Designing an antibody Fv against a DUF4258 domain protein

The target, a DUF4258 domain-containing protein from Phyllobacteriaceae: MSITTFSDHALKRCAQRGIKASAIETLLQFGSVRHRHGADVFFMDRKARYRASKELGRGAFAQIERYLNTYLVIADDLTIVTCGKRTKRMRSK

The starting antibody Fv: VH: EVQLLESGGGLVQPGGSLRLSCAASGFTFSKYLMSWVRQAPGKGLEWVSAISAGGGLAYYADSVKGRFTISRDNSKNTLYLQMNSLRDEDTAVYYCAKSSGSLSILALADWGQGTLVTVSS VL: DIQMTQSPSSLSASVGDRVTITCQASQDISNDLNWYQQRPGKAPKLLIFEASRLHTGVPSRFSGSGSGTDFTFTISSLQPEDIATYYCQQDYSYPFTFGQGTKLEIK

Predicted structure:
């Protein structure tokens, strides 16, 4: 399996935008994926939130739920290109 | 019960290489972020590297970037650290650590007993 | 990188004393602050996560508080087995930096 290294600049930008590490890891594990223009977009729709809630339990999920309004864009070369907070609902299809 | 057992440490000359392994048991390995943390003799803890639960994303401290490569084999429940171009300052006990009970909590809940790496002429 | 500054670097206290250690982050890390205990010759052990939550099996004499940049770790009544070095660590953003440690000794 190929392993991607998060670029230093992308990590810094995510932190500056208030996108914490636990949100990133939750998106990678449970996120829904939408492919667009040479990149994959990871985000937390209703189905993904349900998967996360079921696995983490209600208490742990509640602790991070407000931070799951986040998306990750991972380029075809498997580097994370950007992350940000959603202003619109996104769907995997 | 969670068990983490590091191996592969030893004495090596500057410029040399070592591969550390961490055998994991007692939990579903593939569900947890795994980390390496080191401690030089008489010094504090230094976070070295982490790898996402699925193995797709790796993170490194600046002090080891380009020289160390973290990896995991979820089918073998094993975490690895390939250390190349070793320097005197890499001398430390290297600990394998597992994140807490969910990806929402990244605190290092379980630790191995460590393996000593000595880099010396 | 987020710098974590612990204070004091060392202290001595008597059994039964209240002990307080502080940790300051170089930027806002919300409550993403952990406390670890390391007894001499042993691996570190998680005590507190998310600034104030006690890890399973940790005695109630240990507590933590704080949010943002300023955090406090407290042992309400020091016991002989609490001889250790204590570390704070942020896990808000990679790399997950540790404080320099506080060595606690019993008088």
């Amino acid at each position: 399996m190929s392993i991607t290294t998060f670029s230093d600049h992308a990590l810094k930008r995510c932190a500056q935008r208030g996108i914490k590490a636990s949100a990133i890891e939750t998106l990678l594990q449970f996120g829904s994926v939408r492919h667009r223009h040479g990149a994959d977009v990871f985000f937390m729709d209703r189905k993904a939130r349900y998967r996360a809630s079921k696995e983490l339990g209600r208490g742990a999920f509640a602790q991070i739920e407000r931070y799951l309004n986040t998306y990750l864009v991972i380029a075809d070369d498997l580097t994370i290109v950007t992350c940000g907070k959603r202003t619109k609902r996104m769907r995997s299809k | 019960e969670v068990q983490l057992l590091e191996s592969g440490g030893g004495l090596v000359q500057p410029g040399g290489s070592l591969r550390l392994s961490c055998a994991a048991s007692g939990f579903t390995f593939s569900k947890y972020l795994m980390s390496w943390v080191r401690q030089a003799p008489g010094k504090g803890l230094e976070w070295v590297s982490a790898i996402s639960a699925g193995g797709g994303l790796a993170y490194y401290a600046d002090s080891v970037k380009g020289r160390f490569t973290i990896s995991r084999d979820n089918s073998k429940n094993t975490l690895y650290l390939q250390m190349n171009s070793l320097r005197d300052e890499d001398t430390a006990v290297y600990y394998c650590a597992k994140s807490s009970g969910s990806l929402s909590i990244l605190a290092l809940a379980d630790w191995g007993q460590g393996t000593l790496v000595t880099v010396s002429s | 990188d987020i710098q974590m500054t612990q204070s004091p670097s060392s202290l001595s206290a008597s059994v039964g004393d209240r002990v307080t250690i502080t940790c300051q982050a170089s930027q806002d890390i919300s409550n993403d602050l952990n406390w670890y205990q390391q007894r001499p010759g042993k691996a570190p052990k998680l005590l507190i996560f998310e600034a104030s939550r006690l890890h399973t099996g940790v005695p109630s004499r240990f507590s933590g508080s704080g949010s943002g940049t300023d955090f406090t770790f407290t042992i309400s009544s020091l016991q002989p087995e609490d001889i250790a070095t204590y570390y704070c660590q942020q896990d808000y953003s990679y790399p997950f930096t540790f404080g320099q440690g506080t060595k606690l000794e019993i008088k």

H: and L: mark the antibody's heavy and light chains, each numbered sequentially, and unprefixed residues belong to the target. Everything here, structures and binding effects alike, was computed rather than measured.

The site ran from the target's N-terminal loop onto neighboring helices. At the start, CDR-H2 lay along Thr4 to Phe6, CDR-H3 rested on the helix bearing Glu25 and Gln29, and CDR-L3 met Leu11, Lys20 and Ala21. This Fv was our first working design, meaning the best so far, against which each round was compared.

Round 1. Arginine in place of H:Leu57, with glutamate in place of H:Ser104, left the predicted hold on the target far looser. The leucine, in CDR-H2, had packed against Phe6, Leu28 and Ile80, and the serine, in CDR-H3, against Ile64. The variant could not be placed reliably, perhaps because both changes brought charge to greasy surfaces.

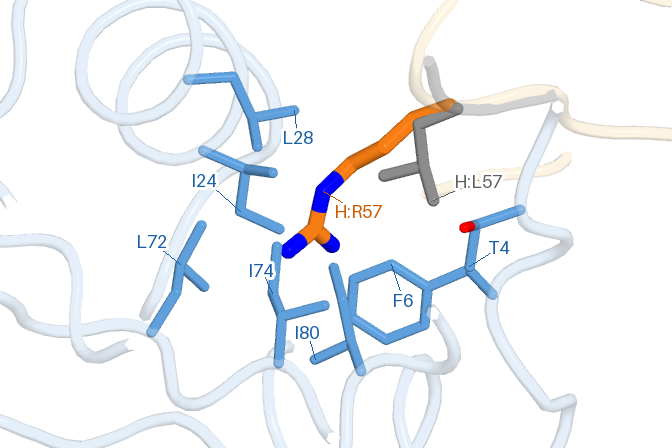
Arginine in place of H:Leu57, laid onto the earlier pose near Phe6, Leu28 and Ile80, with the old side chain gray, the new orange and target residues blue. The close-ups each come from a single predicted structure, whose polar contacts are dashed; the text counts only contacts that most of the models share.

Round 2. The computed outcome of tyrosine in place of H:Leu106 and phenylalanine in place of L:Asn31 was a large loss of binding. The leucine had fitted against Ala21, Ser22 and Glu25, while the asparagine only grazed Lys20. No dependable pose emerged, so crowding by the new rings was only a guess.

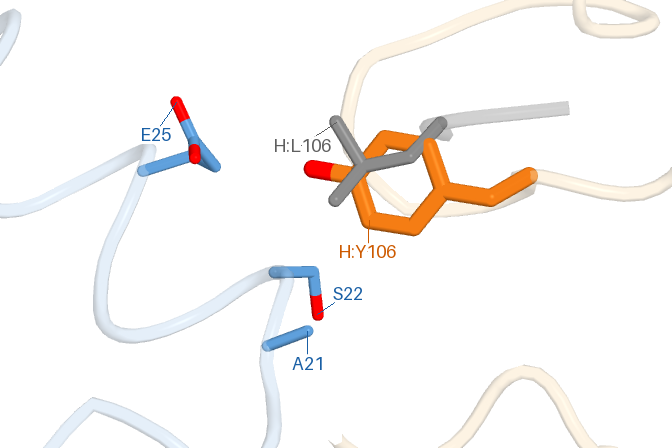
Tyrosine in place of H:Leu106, with Ala21, Ser22 and Glu25.

Round 3. Next came tyrosine in place of both H:Gly55 and L:Ser93, and the resulting Fv was predicted to bind more tightly. Both old residues had merely brushed the target. Now H:Tyr55 packed against Phe42, and L:Tyr93 against Ala15 and Lys20, so the rings plausibly covered unused surface. H:Asp62 also left the like-charged Asp8. We carried both changes forward.

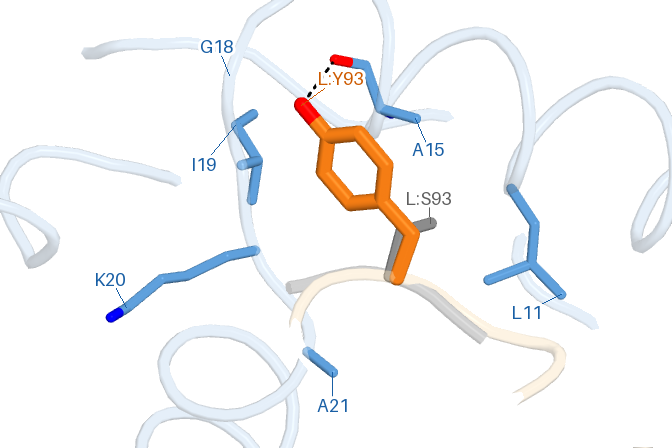
Tyrosine in place of L:Ser93, with Leu11, Ala15, Lys20 and Ala21.

Round 4. With glutamine in place of L:Asp32 and methionine in place of L:Tyr92, binding was expected to be comparable. The aspartate's salt bridge to Lys20 gave way to simple packing. Methionine, like tyrosine, lay against Lys20 and made a backbone hydrogen bond with Ala21. The salt bridge seemed dispensable in this pairing, but the working design stayed.

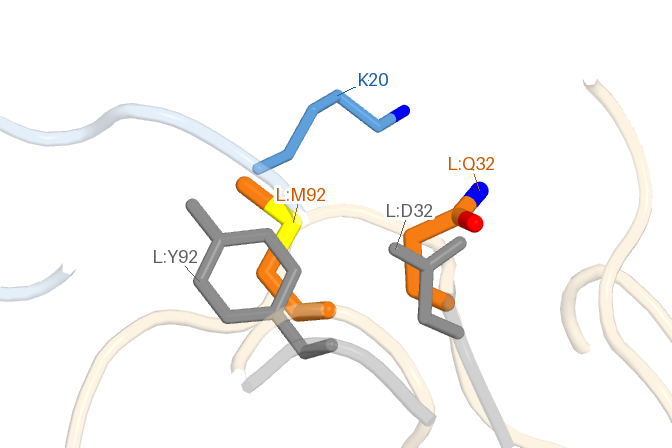
Methionine in place of L:Tyr92 and glutamine in place of L:Asp32, beside Lys20.

Round 5. Tryptophan in place of H:Ser104, with histidine in place of H:Leu106, loosened the modelled hold. Tryptophan reached Ser22, Leu56 and Ala60 instead of Ile64. Histidine kept Ala21 and Glu25 but lost Ser22, and neighboring H:Leu103 came off Phe30. The rings may have disturbed how CDR-H3 sat, and we kept neither.

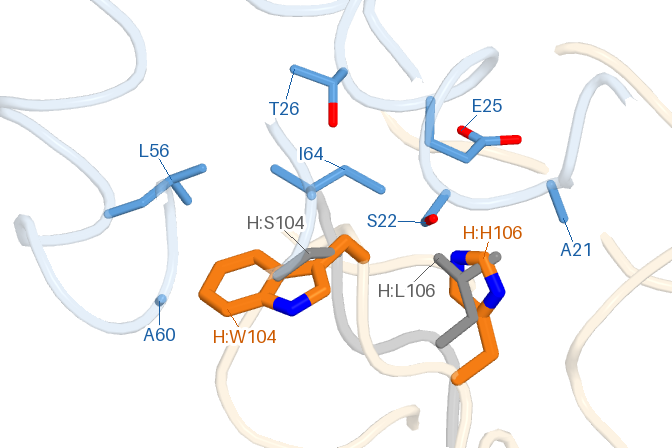
Tryptophan in place of H:Ser104 and histidine in place of H:Leu106, with Ser22, Glu25, Leu56 and Ile64.

Round 6. The predicted result of glutamate in place of H:Leu57 and leucine in place of L:Tyr92 was a steep drop in binding. H:Leu57 had rested on Leu28 and Ile80, L:Tyr92 on Lys20, and the variant had no trustworthy pose. Since L:92 had accepted methionine, suspicion fell on H:57, where charges of both signs had now accompanied large losses.

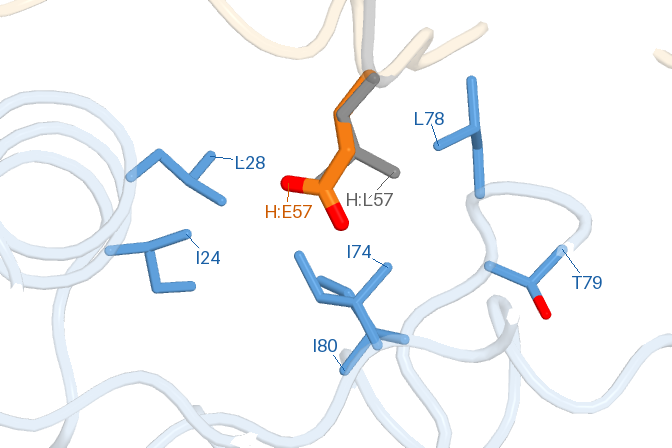
Glutamate in place of H:Leu57, laid onto the earlier pose near Ile24, Leu28 and Ile80.

Round 7. Here we had asparagine in place of H:Gly56 and serine in place of L:Phe96, giving a binder computed to be about as tight as the working design. Asparagine packed on Met1 and Ile3 and made a backbone bond with Thr4, where glycine had lacked steady contact. Serine gave up the phenylalanine's contact with Ala21. Gain and loss may have cancelled, and neither change was kept.

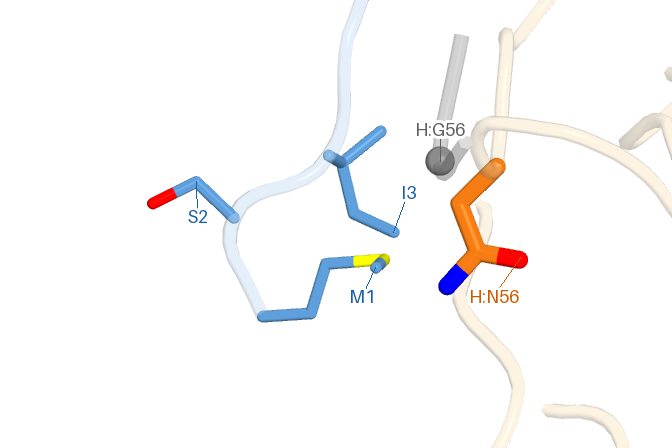
Asparagine in place of H:Gly56, with Met1, Ser2 and Ile3.

Round 8. Given lysine in place of H:Ser52 and glutamate in place of H:Ser102, binding was expected to be far poorer. H:Ser52 had hydrogen-bonded to Glu25, while H:Ser102 had no lasting contact. Lysine might seem a natural partner for Glu25, yet no reliable pose was found. Possibly it was too long for the space.

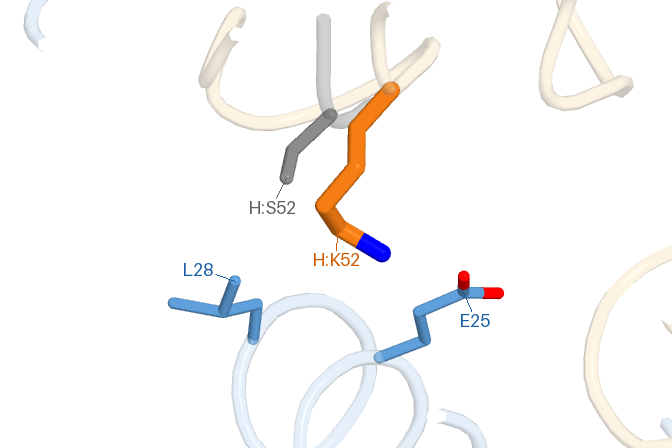
Lysine in place of H:Ser52, with Glu25 and Leu28.

Round 9. Valine in place of H:Ser104, with glutamine in place of L:Ser30, left the predicted hold much as it was. Valine, still compact, packed on Ile64 as serine had. Glutamine hydrogen-bonded to Lys20 and Tyr67, where its predecessor only skimmed Tyr67. H:Asp62 returned close to Asp8, perhaps offsetting those bonds. The working design stood.

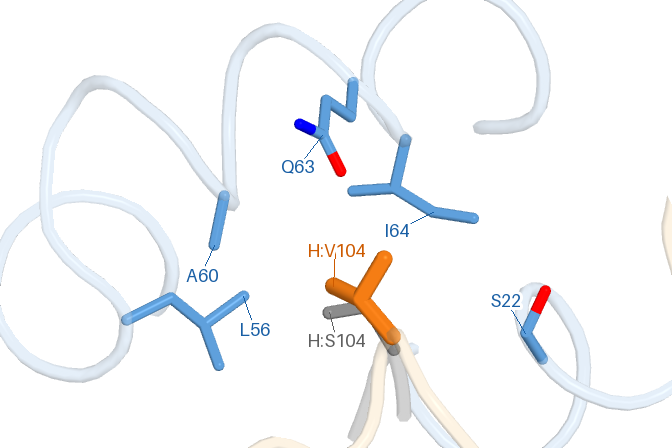
Valine in place of H:Ser104, with Ala60, Gln63 and Ile64.

Round 10. The modelled outcome of isoleucine in place of H:Tyr55 and glutamate in place of L:Asp91 was no real change in binding. Isoleucine traded Phe42 for Leu28 and Ile74, apparently one hydrophobic contact serving as well as another. Either acid at L:91 scarcely reached Ala21. We kept neither change.

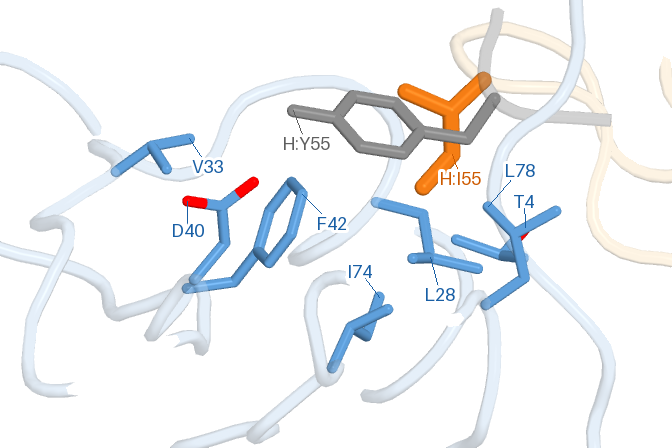
Isoleucine in place of H:Tyr55, with Leu28, Phe42 and Ile74.

Round 11. We then evaluated arginine in place of H:Tyr55 and proline in place of L:Glu50, and predicted binding again matched the working design, which stayed. Arginine left Phe42 and only brushed Ser2, while proline lost a faint contact with Gln63. CDR-H3 shed some packing, but H:Ala58 gained a backbone bond with Phe6. Packing on Phe42 therefore looked optional.

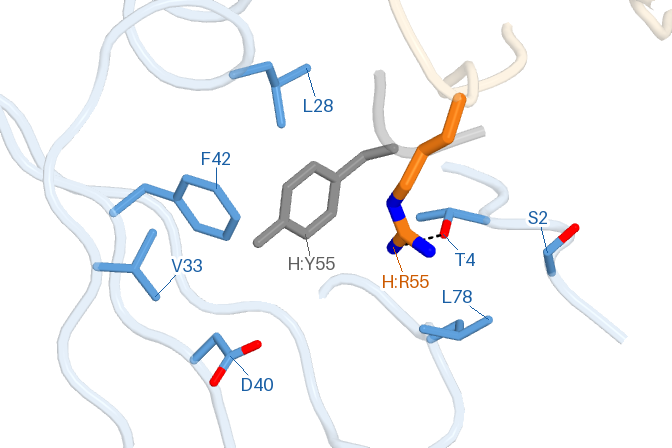
Arginine in place of H:Tyr55, with Ser2, Leu28 and Phe42.

Round 12. With leucine in place of H:Ser52 and histidine in place of L:Arg53, binding was likely to be much poorer, by computation. Leucine pressed against Glu25 instead of hydrogen-bonding to it, and H:Leu33, H:Tyr59 and H:Leu106 all lost their contacts with that glutamate. Histidine also dropped the arginine's bond to Gln63. Together with round 8, this suggested that bulk at H:52 disrupted the cluster around Glu25.

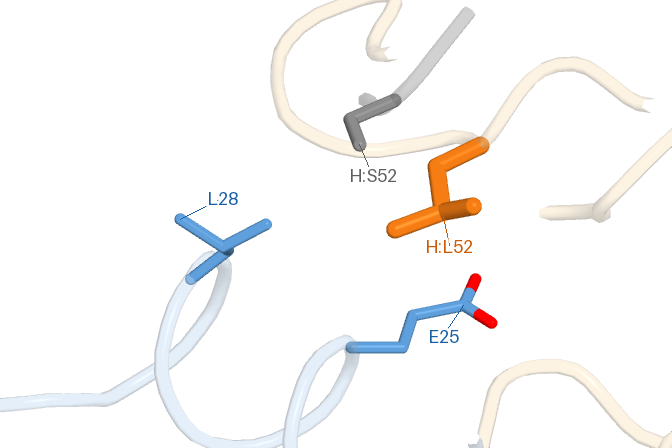
Leucine in place of H:Ser52, with Glu25 and Leu28.

Round 13. Glycine in place of H:Tyr55, with methionine in place of L:Phe96, made the predicted hold looser. Restoring glycine removed the packing on Phe42, and methionine hardly reached Ala21. L:Tyr93 also slipped off Lys20, and H:Asp62 approached Asp8. Each position had tolerated other replacements, so losses adding up seemed a reasonable explanation.

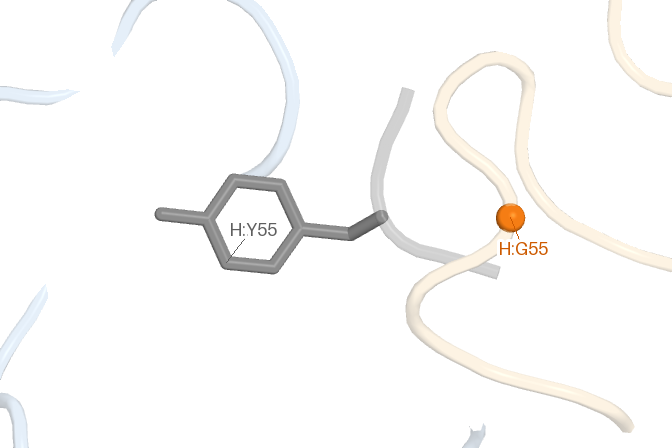
Glycine in place of H:Tyr55, with the old binder laid onto the new pose and no target residue near enough to draw.

Round 14. The computed outcome of asparagine in place of H:Ile105 and tryptophan in place of L:Tyr93 was a gain in binding. H:105 made no steady contact before or after. Tryptophan kept Ala15 and Lys20, added Leu11, Cys14, Ile19, Ala21 and Ile24, and hydrogen-bonded to the Leu11 backbone. An indole, broad and carrying a donor, suited this largely nonpolar pocket, although its effect was not isolated. H:Tyr59 and L:Tyr94 lost their bonds to Glu25, while the H:Ala53 backbone gained one. Both changes entered the working design.

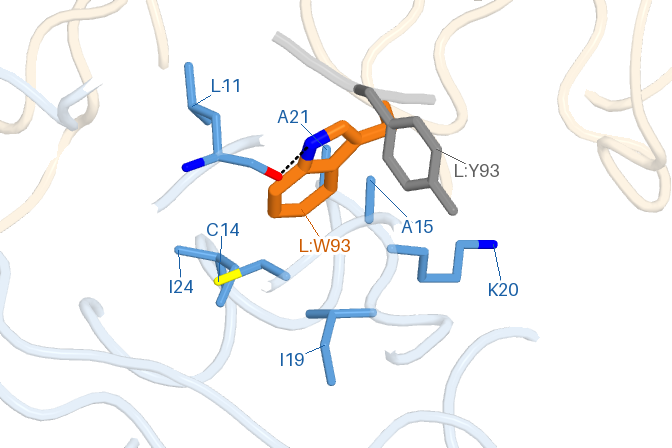
Tryptophan in place of L:Tyr93, with Leu11, Cys14, Ala15, Ile19 and Ile24.

Round 15. This time it was phenylalanine in place of both H:Leu57 and H:Ala58, and the Fv was predicted to bind more loosely. H:Phe57 kept the leucine's partners and added Ile80, while H:Phe58 reached Ile3 but lost the backbone bond with Phe6. The tyrosine bonds to Glu25 returned, the H:Ala53 bond went, and H:Tyr59 left Leu11. The added bulk may have shifted CDR-H2, and we set it aside.

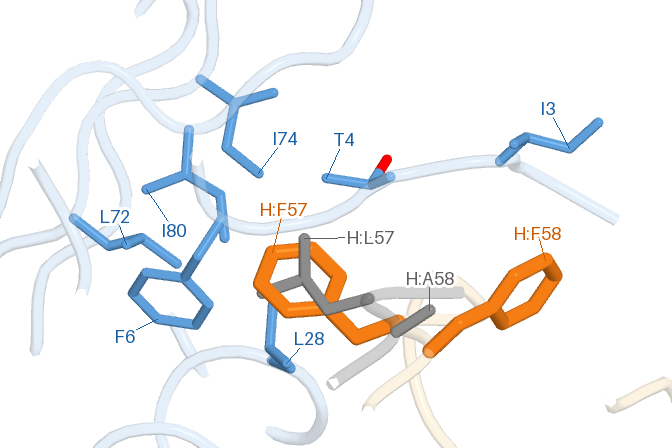
Phenylalanine in place of H:Leu57 and H:Ala58, with Ile3, Phe6, Leu28 and Ile80.

Round 16. Given lysine in place of H:Gly54 and phenylalanine in place of L:Tyr92, binding was expected to be better. Lysine, like glycine, only skirted Leu28, and now also Gln29. Phenylalanine packed on Gly18 instead of Lys20, keeping the backbone bond with Ala21. H:Leu57 and H:Ala58 gained contact with Thr5, but other contacts went, so the gain had no clear explanation. We carried both changes forward.

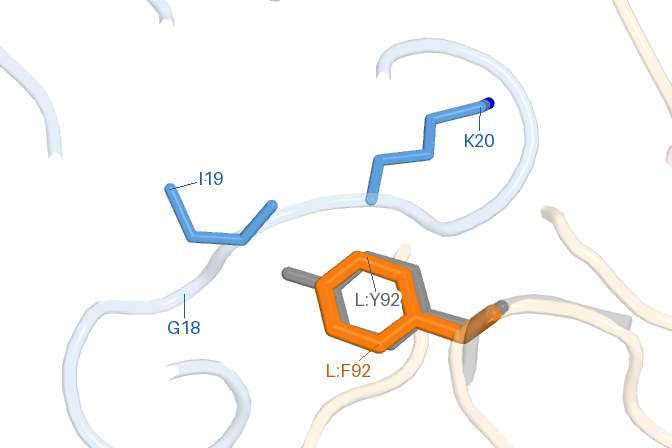
Phenylalanine in place of L:Tyr92, with Gly18, Ile19 and Lys20.

Round 17. Glycine in place of both L:Phe92 and L:Tyr94 weakened the modelled hold. Their packing on Gly18 and Ala21, respectively, vanished, although the backbone bond at L:92 survived. Between them, L:Trp93 switched its hydrogen bond from Leu11 to Ile19. The flanking side chains may have braced the tryptophan, and we retained them.

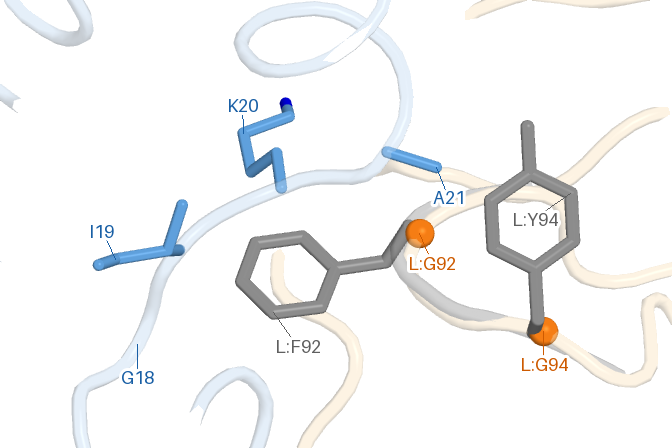
Glycine in place of L:Phe92 and L:Tyr94, with Gly18, Lys20 and Ala21.

Round 18. The predicted result of histidine in place of H:Ala53 and glutamine in place of L:Glu50 was a loss of binding. Histidine kept the backbone bond to Glu25 and added packing and hydrogen bonds with Glu25 and Gln29, while L:50 still only grazed Gln63. However, H:Lys31 lost its bond to Gln29, and H:Leu57 and H:Ala58 left Thr5. The local gains may have come at their neighbors' expense.

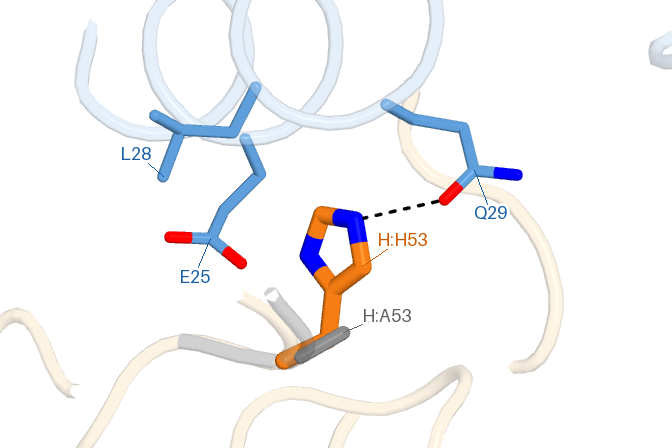
Histidine in place of H:Ala53, with Glu25, Leu28 and Gln29.

The best design overall came from round 16. It carried H:Lys54, H:Tyr55, H:Asn105, L:Phe92 and L:Trp93, had a confidently modelled interface, and was predicted to bind far better than the start.

The final Fv: VH: EVQLLESGGGLVQPGGSLRLSCAASGFTFSKYLMSWVRQAPGKGLEWVSAISAKYGLAYYADSVKGRFTISRDNSKNTLYLQMNSLRDEDTAVYYCAKSSGSLSNLALADWGQGTLVTVSS VL: DIQMTQSPSSLSASVGDRVTITCQASQDISNDLNWYQQRPGKAPKLLIFEASRLHTGVPSRFSGSGSGTDFTFTISSLQPEDIATYYCQQDFWYPFTFGQGTKLEIK

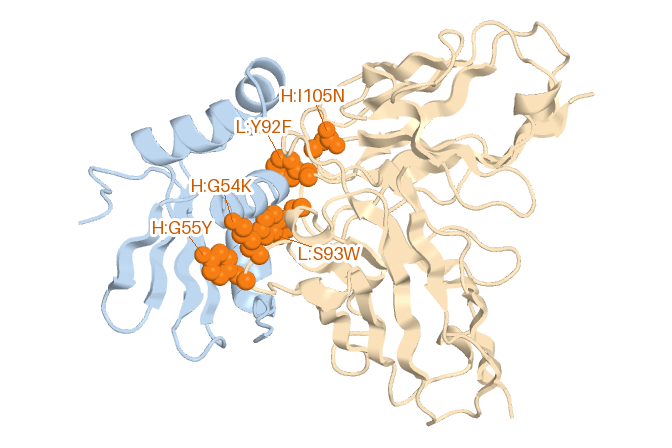
The whole final complex, with the target pale blue, the binder pale orange and side chains that differ from the start as orange spheres.

So what did this target want? Changes always came in pairs, so the answer rested on inference. The predictions favored tryptophan at L:93, filling the pocket between Leu11, Ala15 and Ile24, with substantial side chains beside it at L:92 and L:94. They favored leucine at H:57, against Phe6 and Leu28, with the adjacent backbone bonded to Thr4 and Thr5. Around Glu25 they favored small residues at H:52 and H:53 and leucine at H:106, with H:Leu103 packed along the same helix and a compact residue at H:104. H:55 accepted tyrosine, isoleucine or arginine.

The features to avoid, by these predictions, were charge at H:57, bulk at H:52 or H:53, rings at H:104 and H:106, paired rings at H:57 and H:58, and glycines flanking L:Trp93.